# Changing an antibody against a putative glycosyl transferase

The target is a putative glycosyl transferase from Enterobacteriaceae, possibly one domain of it: MKPTANRNTLLDNLFKRQRAAAPQKTPFVSVVCPTWNRREFLPYLLYIYQYQDYPADKRELILLDDSPESNQDLVDMMIDPALHNVRYIHSPERLPLGKKRNMLNELATGEYIISFDDDDYYPPEKISYQVAEMQGP

The starting binder is an antibody Fv: VH: QITLKESGPTLVKPTQTLTLTCTFSGFSLSTDMVILSWIRQPPGKALEWLASIIPNSGARNNPSLKSRLTVTKDTSKNQVVLTMTNMDPVDTATYYCARTRFEDGLLVSFDIWGQGTLVTVSS VL: DIQMTQSPSSLSTSVGDRVTITCRASQDVSSWLAWYQQKPGKAPKLLIYAASRLHSGVASRFSGSGSGTDFTFTISSLQPEDVATYFCQQDRKFPMTFGQGTKLEIK

Here is the predicted structure of the unmutated complex.
Amino acid sequence: MKPTANRNTLLDNLFKRQRAAAPQKTPFVSVVCPTWNRREFLPYLLYIYQYQDYPADKRELILLDDSPESNQDLVDMMIDPALHNVRYIHSPERLPLGKKRNMLNELATGEYIISFDDDDYYPPEKISYQVAEMQGP
Amino acid sequence: QITLKESGPTLVKPTQTLTLTCTFSGFSLSTDMVILSWIRQPPGKALEWLASIIPNSGARNNPSLKSRLTVTKDTSKNQVVLTMTNMDPVDTATYYCARTRFEDGLLVSFDIWGQGTLVTVSS
Amino acid sequence: DIQMTQSPSSLSTSVGDRVTITCRASQDVSSWLAWYQQKPGKAPKLLIYAASRLHSGVASRFSGSGSGTDFTFTISSLQPEDVATYFCQQDRKFPMTFGQGTKLEIK
Repeated sequence: MKPTANRNTLLDNLFKRQRAAAPQKTPFVSVVCPTWNRREFLPYLLYIYQYQDYPADKRELILLDDSPESNQDLVDMMIDPALHNVRYIHSPERLPLGKKRNMLNELATGEYIISFDDDDYYPPEKISYQVAEMQGP
Repeated sequence: QITLKESGPTLVKPTQTLTLTCTFSGFSLSTDMVILSWIRQPPGKALEWLASIIPNSGARNNPSLKSRLTVTKDTSKNQVVLTMTNMDPVDTATYYCARTRFEDGLLVSFDIWGQGTLVTVSS
Repeated sequence: DIQMTQSPSSLSTSVGDRVTITCRASQDVSSWLAWYQQKPGKAPKLLIYAASRLHSGVASRFSGSGSGTDFTFTISSLQPEDVATYFCQQDRKFPMTFGQGTKLEIK
């Protein structure tokens, strides 16, 4: 399934929620995403990650991409490393999904680890909500 | 229907600040995957990129003009504003705004241009 | 900054001829290369993006090829309406940069 670019339901859904779940603290978190042959969706994934309401200096995105060709060029275009912590890792070898997830968990430096799928959309409060849930009442 | 239109003064004196507005329609900077850029062309010379607004990122400014440029957006008015300080006769050029978008993971370069506005810097 | 150098700077040829313009980048730009047509007093018009992709509504006689640092733009059979200046442009790295242009005329 391929998202549409302009005025699409993906971006409209991102703007439906105004209220973020506010975490009690802002620990550093790692957002991890395995991806393969999803170049057409990567601009949307990078958009959604950057749009999160959780402070940009308190999060990282780790992309593990085992596509035949690297997608570093999209990351370079869309991500200003002075503003966002994004780590893109290309494996020229195709890897089983379970192995990719284990590698991502080992690479993560955050107190909490949050998974994004490469073809889903998430509201701006996705990270802050999950951190609040992990911290409990 | 997608349109871009540059507006602002056509004559500016040296040392003054230039403010140009790009008014667009047919897309949204807050919900669409587009980059909006300012580009100028001195008479008879090559095009020069000035700045871009990238989705969910800050502005990227041409480092050769760094502290002279400010680019801001007003998504409620569908406008992007270029401010350029300390104008000099060498800054005389036609100023364009232009759109870039993504299609299937490829950058479709400047696919829509405004008509441009000539700004002359002269005493 | 990535410098874009076009060759030739001007070209005069006949209707029906094949036209070739080259563009060299000072650094690797992969396939992030576009070609534009500009007529006097008008904004540039996008012809080719991503080195070889024909933009919607552009005539099929226009084509592009290349990757890395060396790129070629071709008009397979020159038409009278193709008299213009042609520019290459890279969008791989900021600042985005343009070639100096190739002025195409019919003799």

The site is mostly helical. Target residues P43, Y44, Y47, L74, M77 and M78 offer a largely hydrophobic surface, with R39, Q50, D73 and D80 as polar neighbours. All structures and binding outcomes here come from computation, not experiment.

Antibody residues carry H: or L: for the heavy or light chain, and target residues have no prefix. Numbering is sequential along each chain. Each variant is compared with the parent, the best design so far, and a change is kept only where stated.

1. What does H:R60G do? The arginine, in CDR-H2, lies against D80, forms a salt bridge with it and hydrogen-bonds to the I79 backbone. Predicted binding is far weaker, and the model cannot place the variant reliably. Glycine probably costs the loop a polar anchor and may also loosen it.

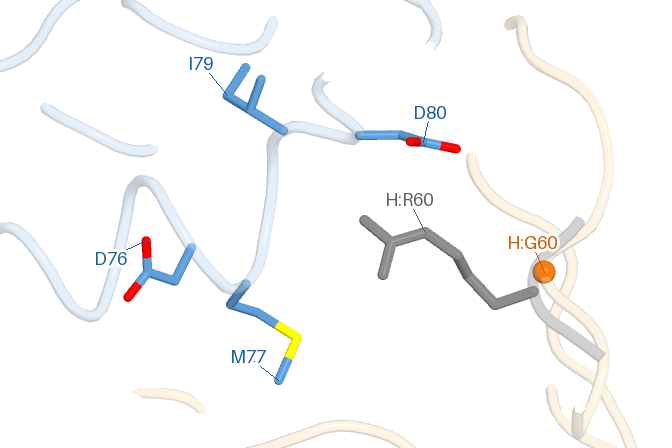
H:R60G laid onto the parent's pose, with the old residue in gray, the new in orange and target residues D76, M77, I79 and D80 in blue. Dashes in these pictures mark polar contacts in a single prediction; the text follows the consensus of the predictions, so the two can differ.

2. How does H:I54V fare? The isoleucine only grazes M77 and M78. The variant scores about level with the parent. Valine keeps the same faint contacts, so the missing methyl group seems unimportant. H:R60 loses its bond to I79 at no apparent cost.

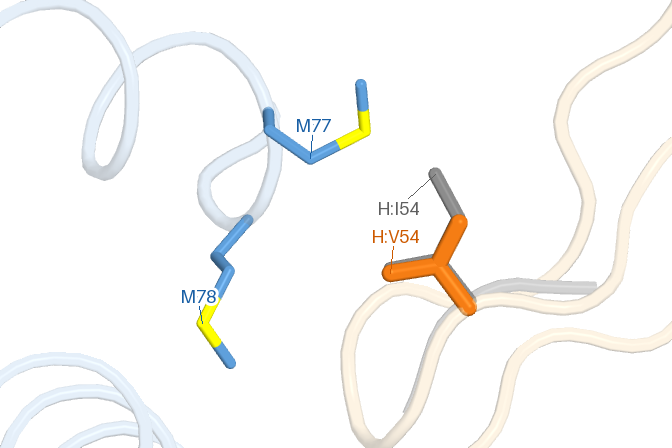
H:I54V beside target residues M77 and M78.

3. What follows from H:N56H? The asparagine sits against Y47, Q50 and Y51 and hydrogen-bonds to the Y47 backbone. This variant far outperforms the parent in silico and replaces it. Histidine keeps those neighbours, and its backbone bonds to the target's H84, while the Y47 bond and the H:R60 bond to I79 disappear. A ring may fit against the tyrosines better than a small amide does.

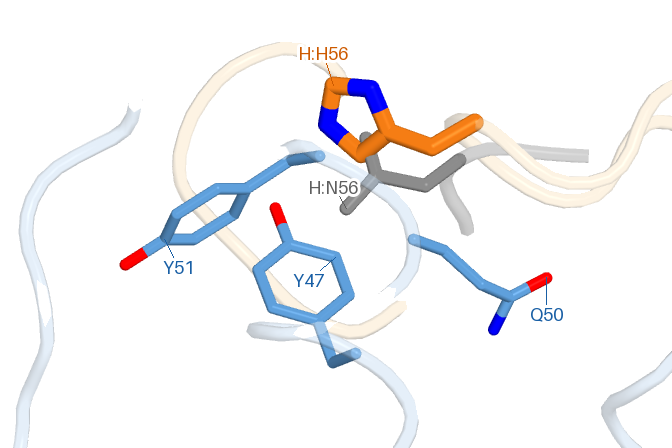
H:N56H among target residues Y47, Q50 and Y51.

4. What about adding a hydroxyl with H:F102Y? This CDR-H3 phenylalanine rests on P43, L74 and M78. The change is predicted to be harmful. Tyrosine keeps P43 and M78 but loses L74, and a new bond from H:H56 to Y47 does not compensate. The polar tip probably suits this greasy patch poorly.

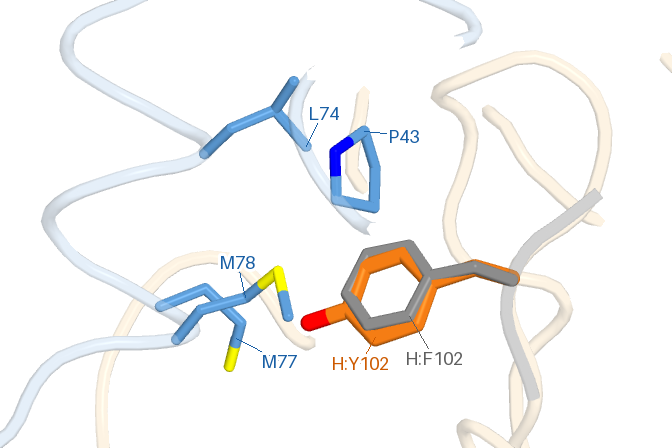
H:F102Y with target residues P43, L74, M77 and M78.

5. How does H:S57T compare? The serine hydrogen-bonds to Q50 and the M78 backbone. The variant scores far below the parent. Threonine holds Q50 but lets go of M78, although H:R60 regains its I79 bond. The added methyl group may crowd a closely fitted position.

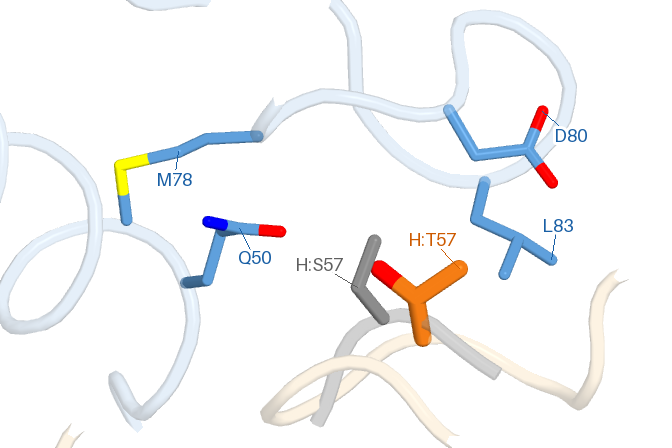
H:S57T near target residues Q50, M78, D80 and L83, with the parent laid onto the new pose.

6. What happens with H:H56P? The histidine contacts Y47, Q50 and Y51, with its backbone bonded to the target's H84. Predicted binding is about unchanged. Proline keeps the packing without the H84 bond; H:S57 loses its bonds to Q50 and M78, and H:R60 gains one to the M77 backbone. Ring packing may matter more here than any particular hydrogen bond.

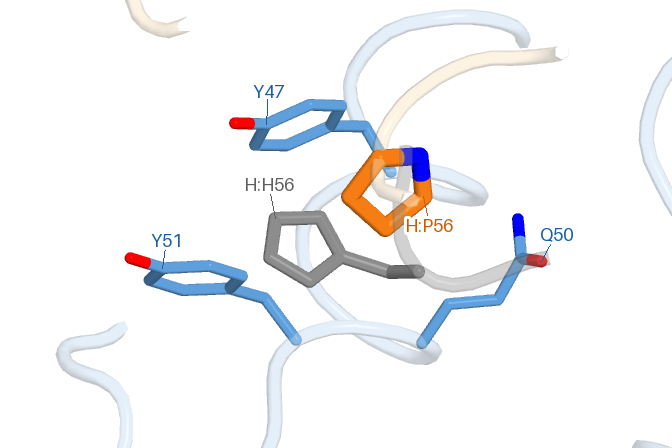
H:H56P against target residues Y47, Q50 and Y51.

7. What is the effect of H:S57K? The parent's serine bridges Q50 and the M78 backbone. By the model, the variant is far less likely to bind. No dependable pose emerges, so the new contacts are unknown, but a long, charged side chain plausibly has no room here.

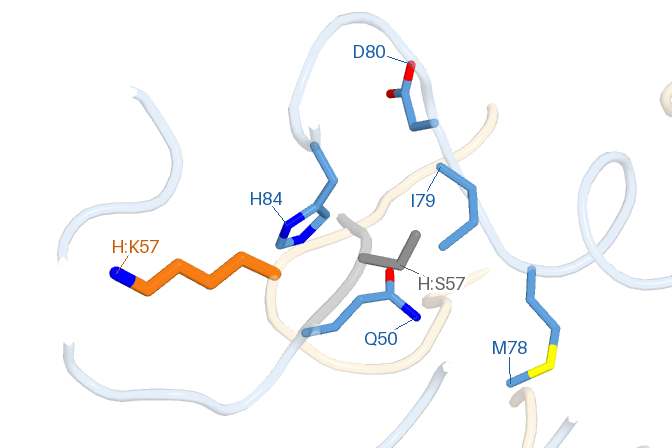
H:S57K laid onto the parent's pose, near target residues Q50, M78, I79, D80 and H84.

8. Where does H:G58A lead? The glycine makes only glancing contact with L83. Predicted binding is much weaker. Alanine touches L83 just as lightly, but H:S57 loses its M78 bond while H:R60 recovers I79. Glycine may allow a backbone shape that positions the neighbouring serine.

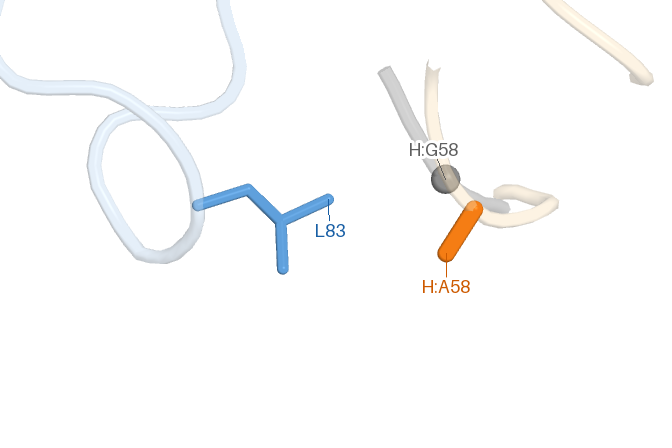
H:G58A next to target residue L83.

9. What comes of H:H56D? The histidine lies along Y47, Q50 and Y51 and has a backbone bond to the target's H84. The variant underperforms badly in silico. Aspartate hydrogen-bonds to Y47 but stays packed only against Y51; again H:S57 loses M78 and H:R60 regains I79. A small, charged group is probably a poor substitute for a ring on this aromatic surface.

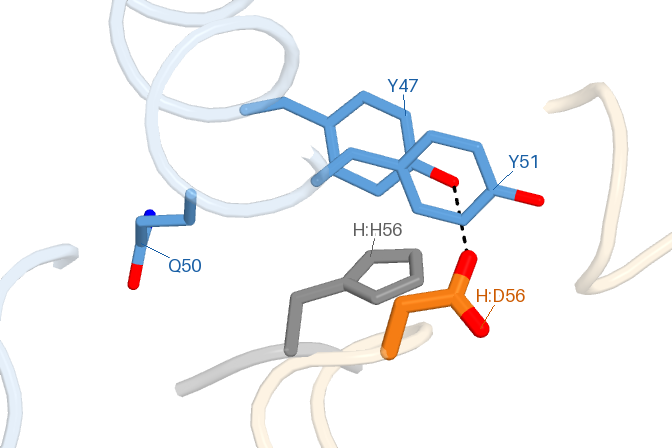
H:H56D with target residues Y47, Q50 and Y51.

10. How does the interface respond to L:M96H? This CDR-L3 methionine leans on M77. The change is predicted to be harmless, though no gain. Histidine also meets M77, as H:L107 now does, while H:F102 and L:W32 lose touch with L74. These shifts may roughly cancel.

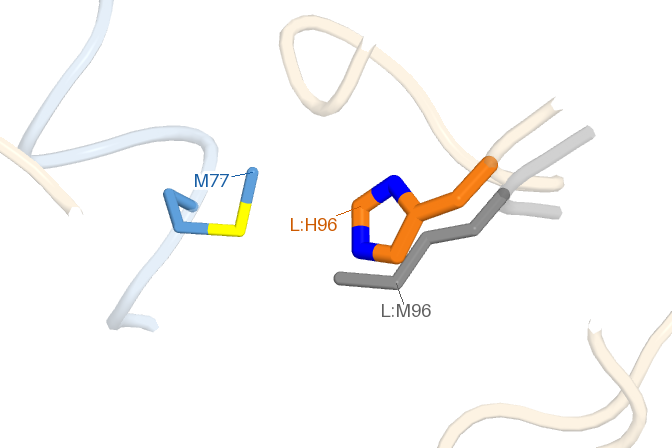
L:M96H beside target residue M77.

11. What does H:P55F bring? In the parent, the proline just brushes Y47. The variant scores far below it. Phenylalanine presses against Y47 and M78, and H:R60 regains I79, but H:H56 loses its contact with Q50 and its bond to H84. The extra bulk, or the loss of proline's rigidity, may distort the loop.

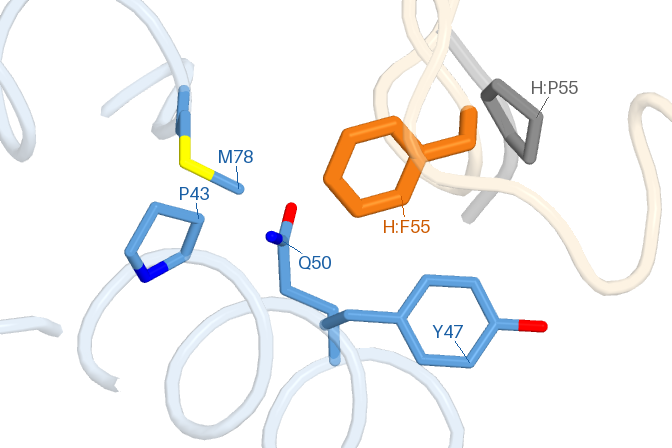
H:P55F among target residues P43, Y47, Q50 and M78.

12. How does H:T31I turn out? This CDR-H1 threonine is only marginally in contact with Y47. Variant and parent score about the same. The new residue bonds to Y47 through its backbone, which suggests that the side chain contributes little.

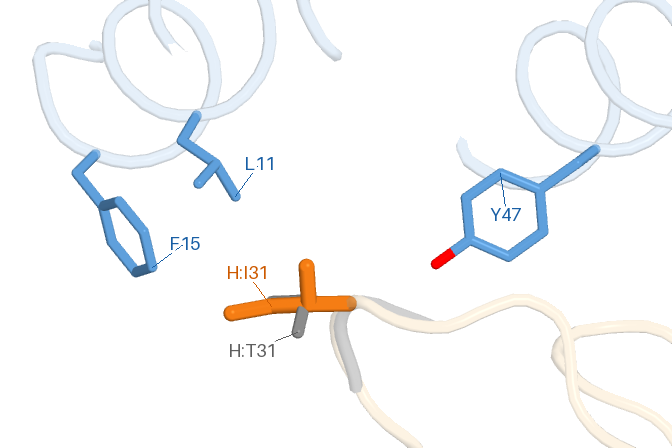
H:T31I near target residues L11, F15 and Y47, with the parent laid onto the new pose.

13. What happens with H:F102V? The phenylalanine spans P43, L74 and M78. Predicted binding is far weaker, and the variant's placement is uncertain. Valine is hydrophobic too, but probably too short to fill the ring's space.

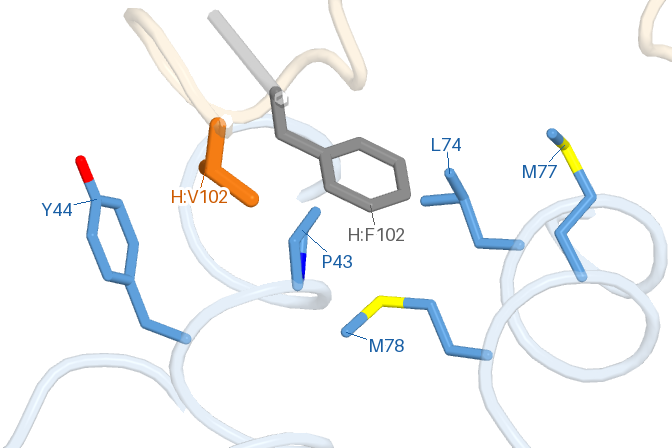
H:F102V with target residues P43, Y44, L74, M77 and M78.

14. What does H:M33G do? This CDR-H1 methionine nestles among P43, Y44, Y47 and M78. The variant is less likely to bind, by the model. Glycine makes no consistent contact with the target, so lost hydrophobic packing is the likely cause.

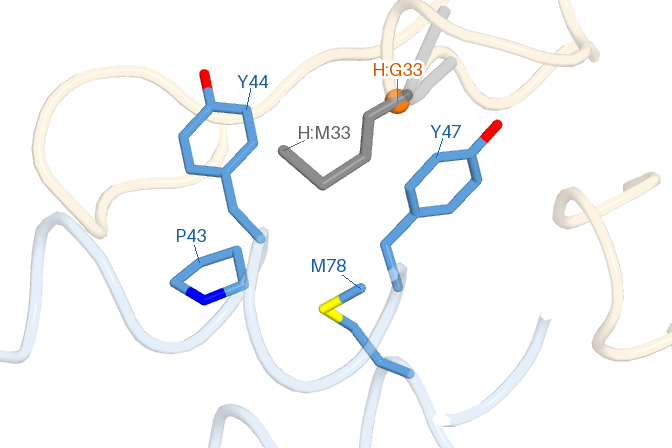
H:M33G facing target residues P43, Y44, Y47 and M78.

15. How does L:W32R fare? The CDR-L1 tryptophan hydrogen-bonds to D73 and covers D73, L74 and M77. The variant underperforms in silico. Arginine forms a salt bridge with D73 but sits close to R39, and H:F102 loses L74. Repulsion between the positive charges may outweigh the new pairing.

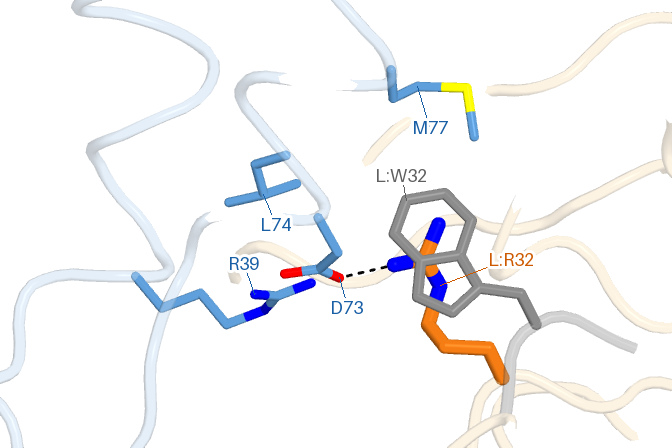
L:W32R near target residues R39, D73, L74 and M77.

16. What about L:W32Q? It replaces the same tryptophan, with its bond to D73 and its contacts with D73, L74 and M77. The change is predicted to be helpful and is kept. Glutamine only skims R39 and D73, and H:F102 again loses L74. Meanwhile L:R92 moves its salt bridge from D76 to D73, and H:R60 bonds to the M77 backbone. Glutamine's own contacts do not explain the gain; a smaller, neutral residue may free D73 for L:R92.

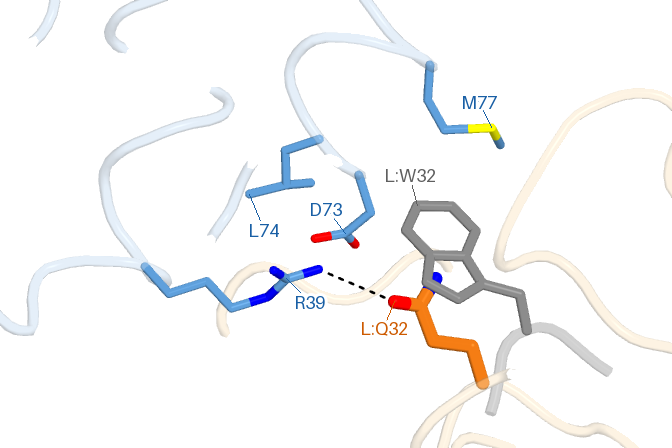
L:W32Q near target residues R39, D73, L74 and M77.

The best design carries H:N56H/L:W32Q, has a confidently modelled interface and scores far above the start: VH: QITLKESGPTLVKPTQTLTLTCTFSGFSLSTDMVILSWIRQPPGKALEWLASIIPHSGARNNPSLKSRLTVTKDTSKNQVVLTMTNMDPVDTATYYCARTRFEDGLLVSFDIWGQGTLVTVSS VL: DIQMTQSPSSLSTSVGDRVTITCRASQDVSSQLAWYQQKPGKAPKLLIYAASRLHSGVASRFSGSGSGTDFTFTISSLQPEDVATYFCQQDRKFPMTFGQGTKLEIK

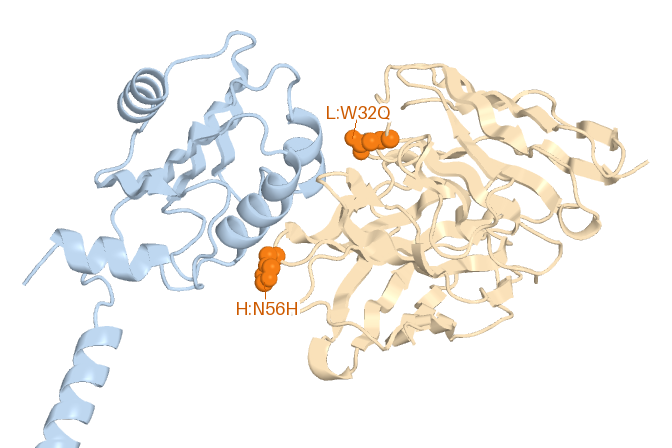
The whole final complex, with the target in pale blue, the binder in pale orange and the H:N56H/L:W32Q side chains as orange spheres.

So what does this target want? The predictions favor substantial hydrophobic side chains on its helices: H:M33 against P43, Y44 and Y47, and H:F102 against P43 and M78. In the final model, L:F94 also covers M77, and the H:G105 backbone bonds to R39.

In CDR-H2, they favor a ring, histidine or proline, at H:56 against Y47, Q50 and Y51. Around it they prefer H:P55, a small hydrogen-bonding H:S57, H:G58, and H:R60 reaching D80. At L:32, neutral glutamine does best of the residues tried, with L:R92 supplying the charge that pairs with D73.

The predictions argue against added bulk at H:55, H:57 or H:58, a negative charge at H:56, and a hydroxyl or short side chain at H:102. They also disfavor stripping H:M33 or H:R60 to glycine, and placing a positive charge at L:32, next to the target's R39.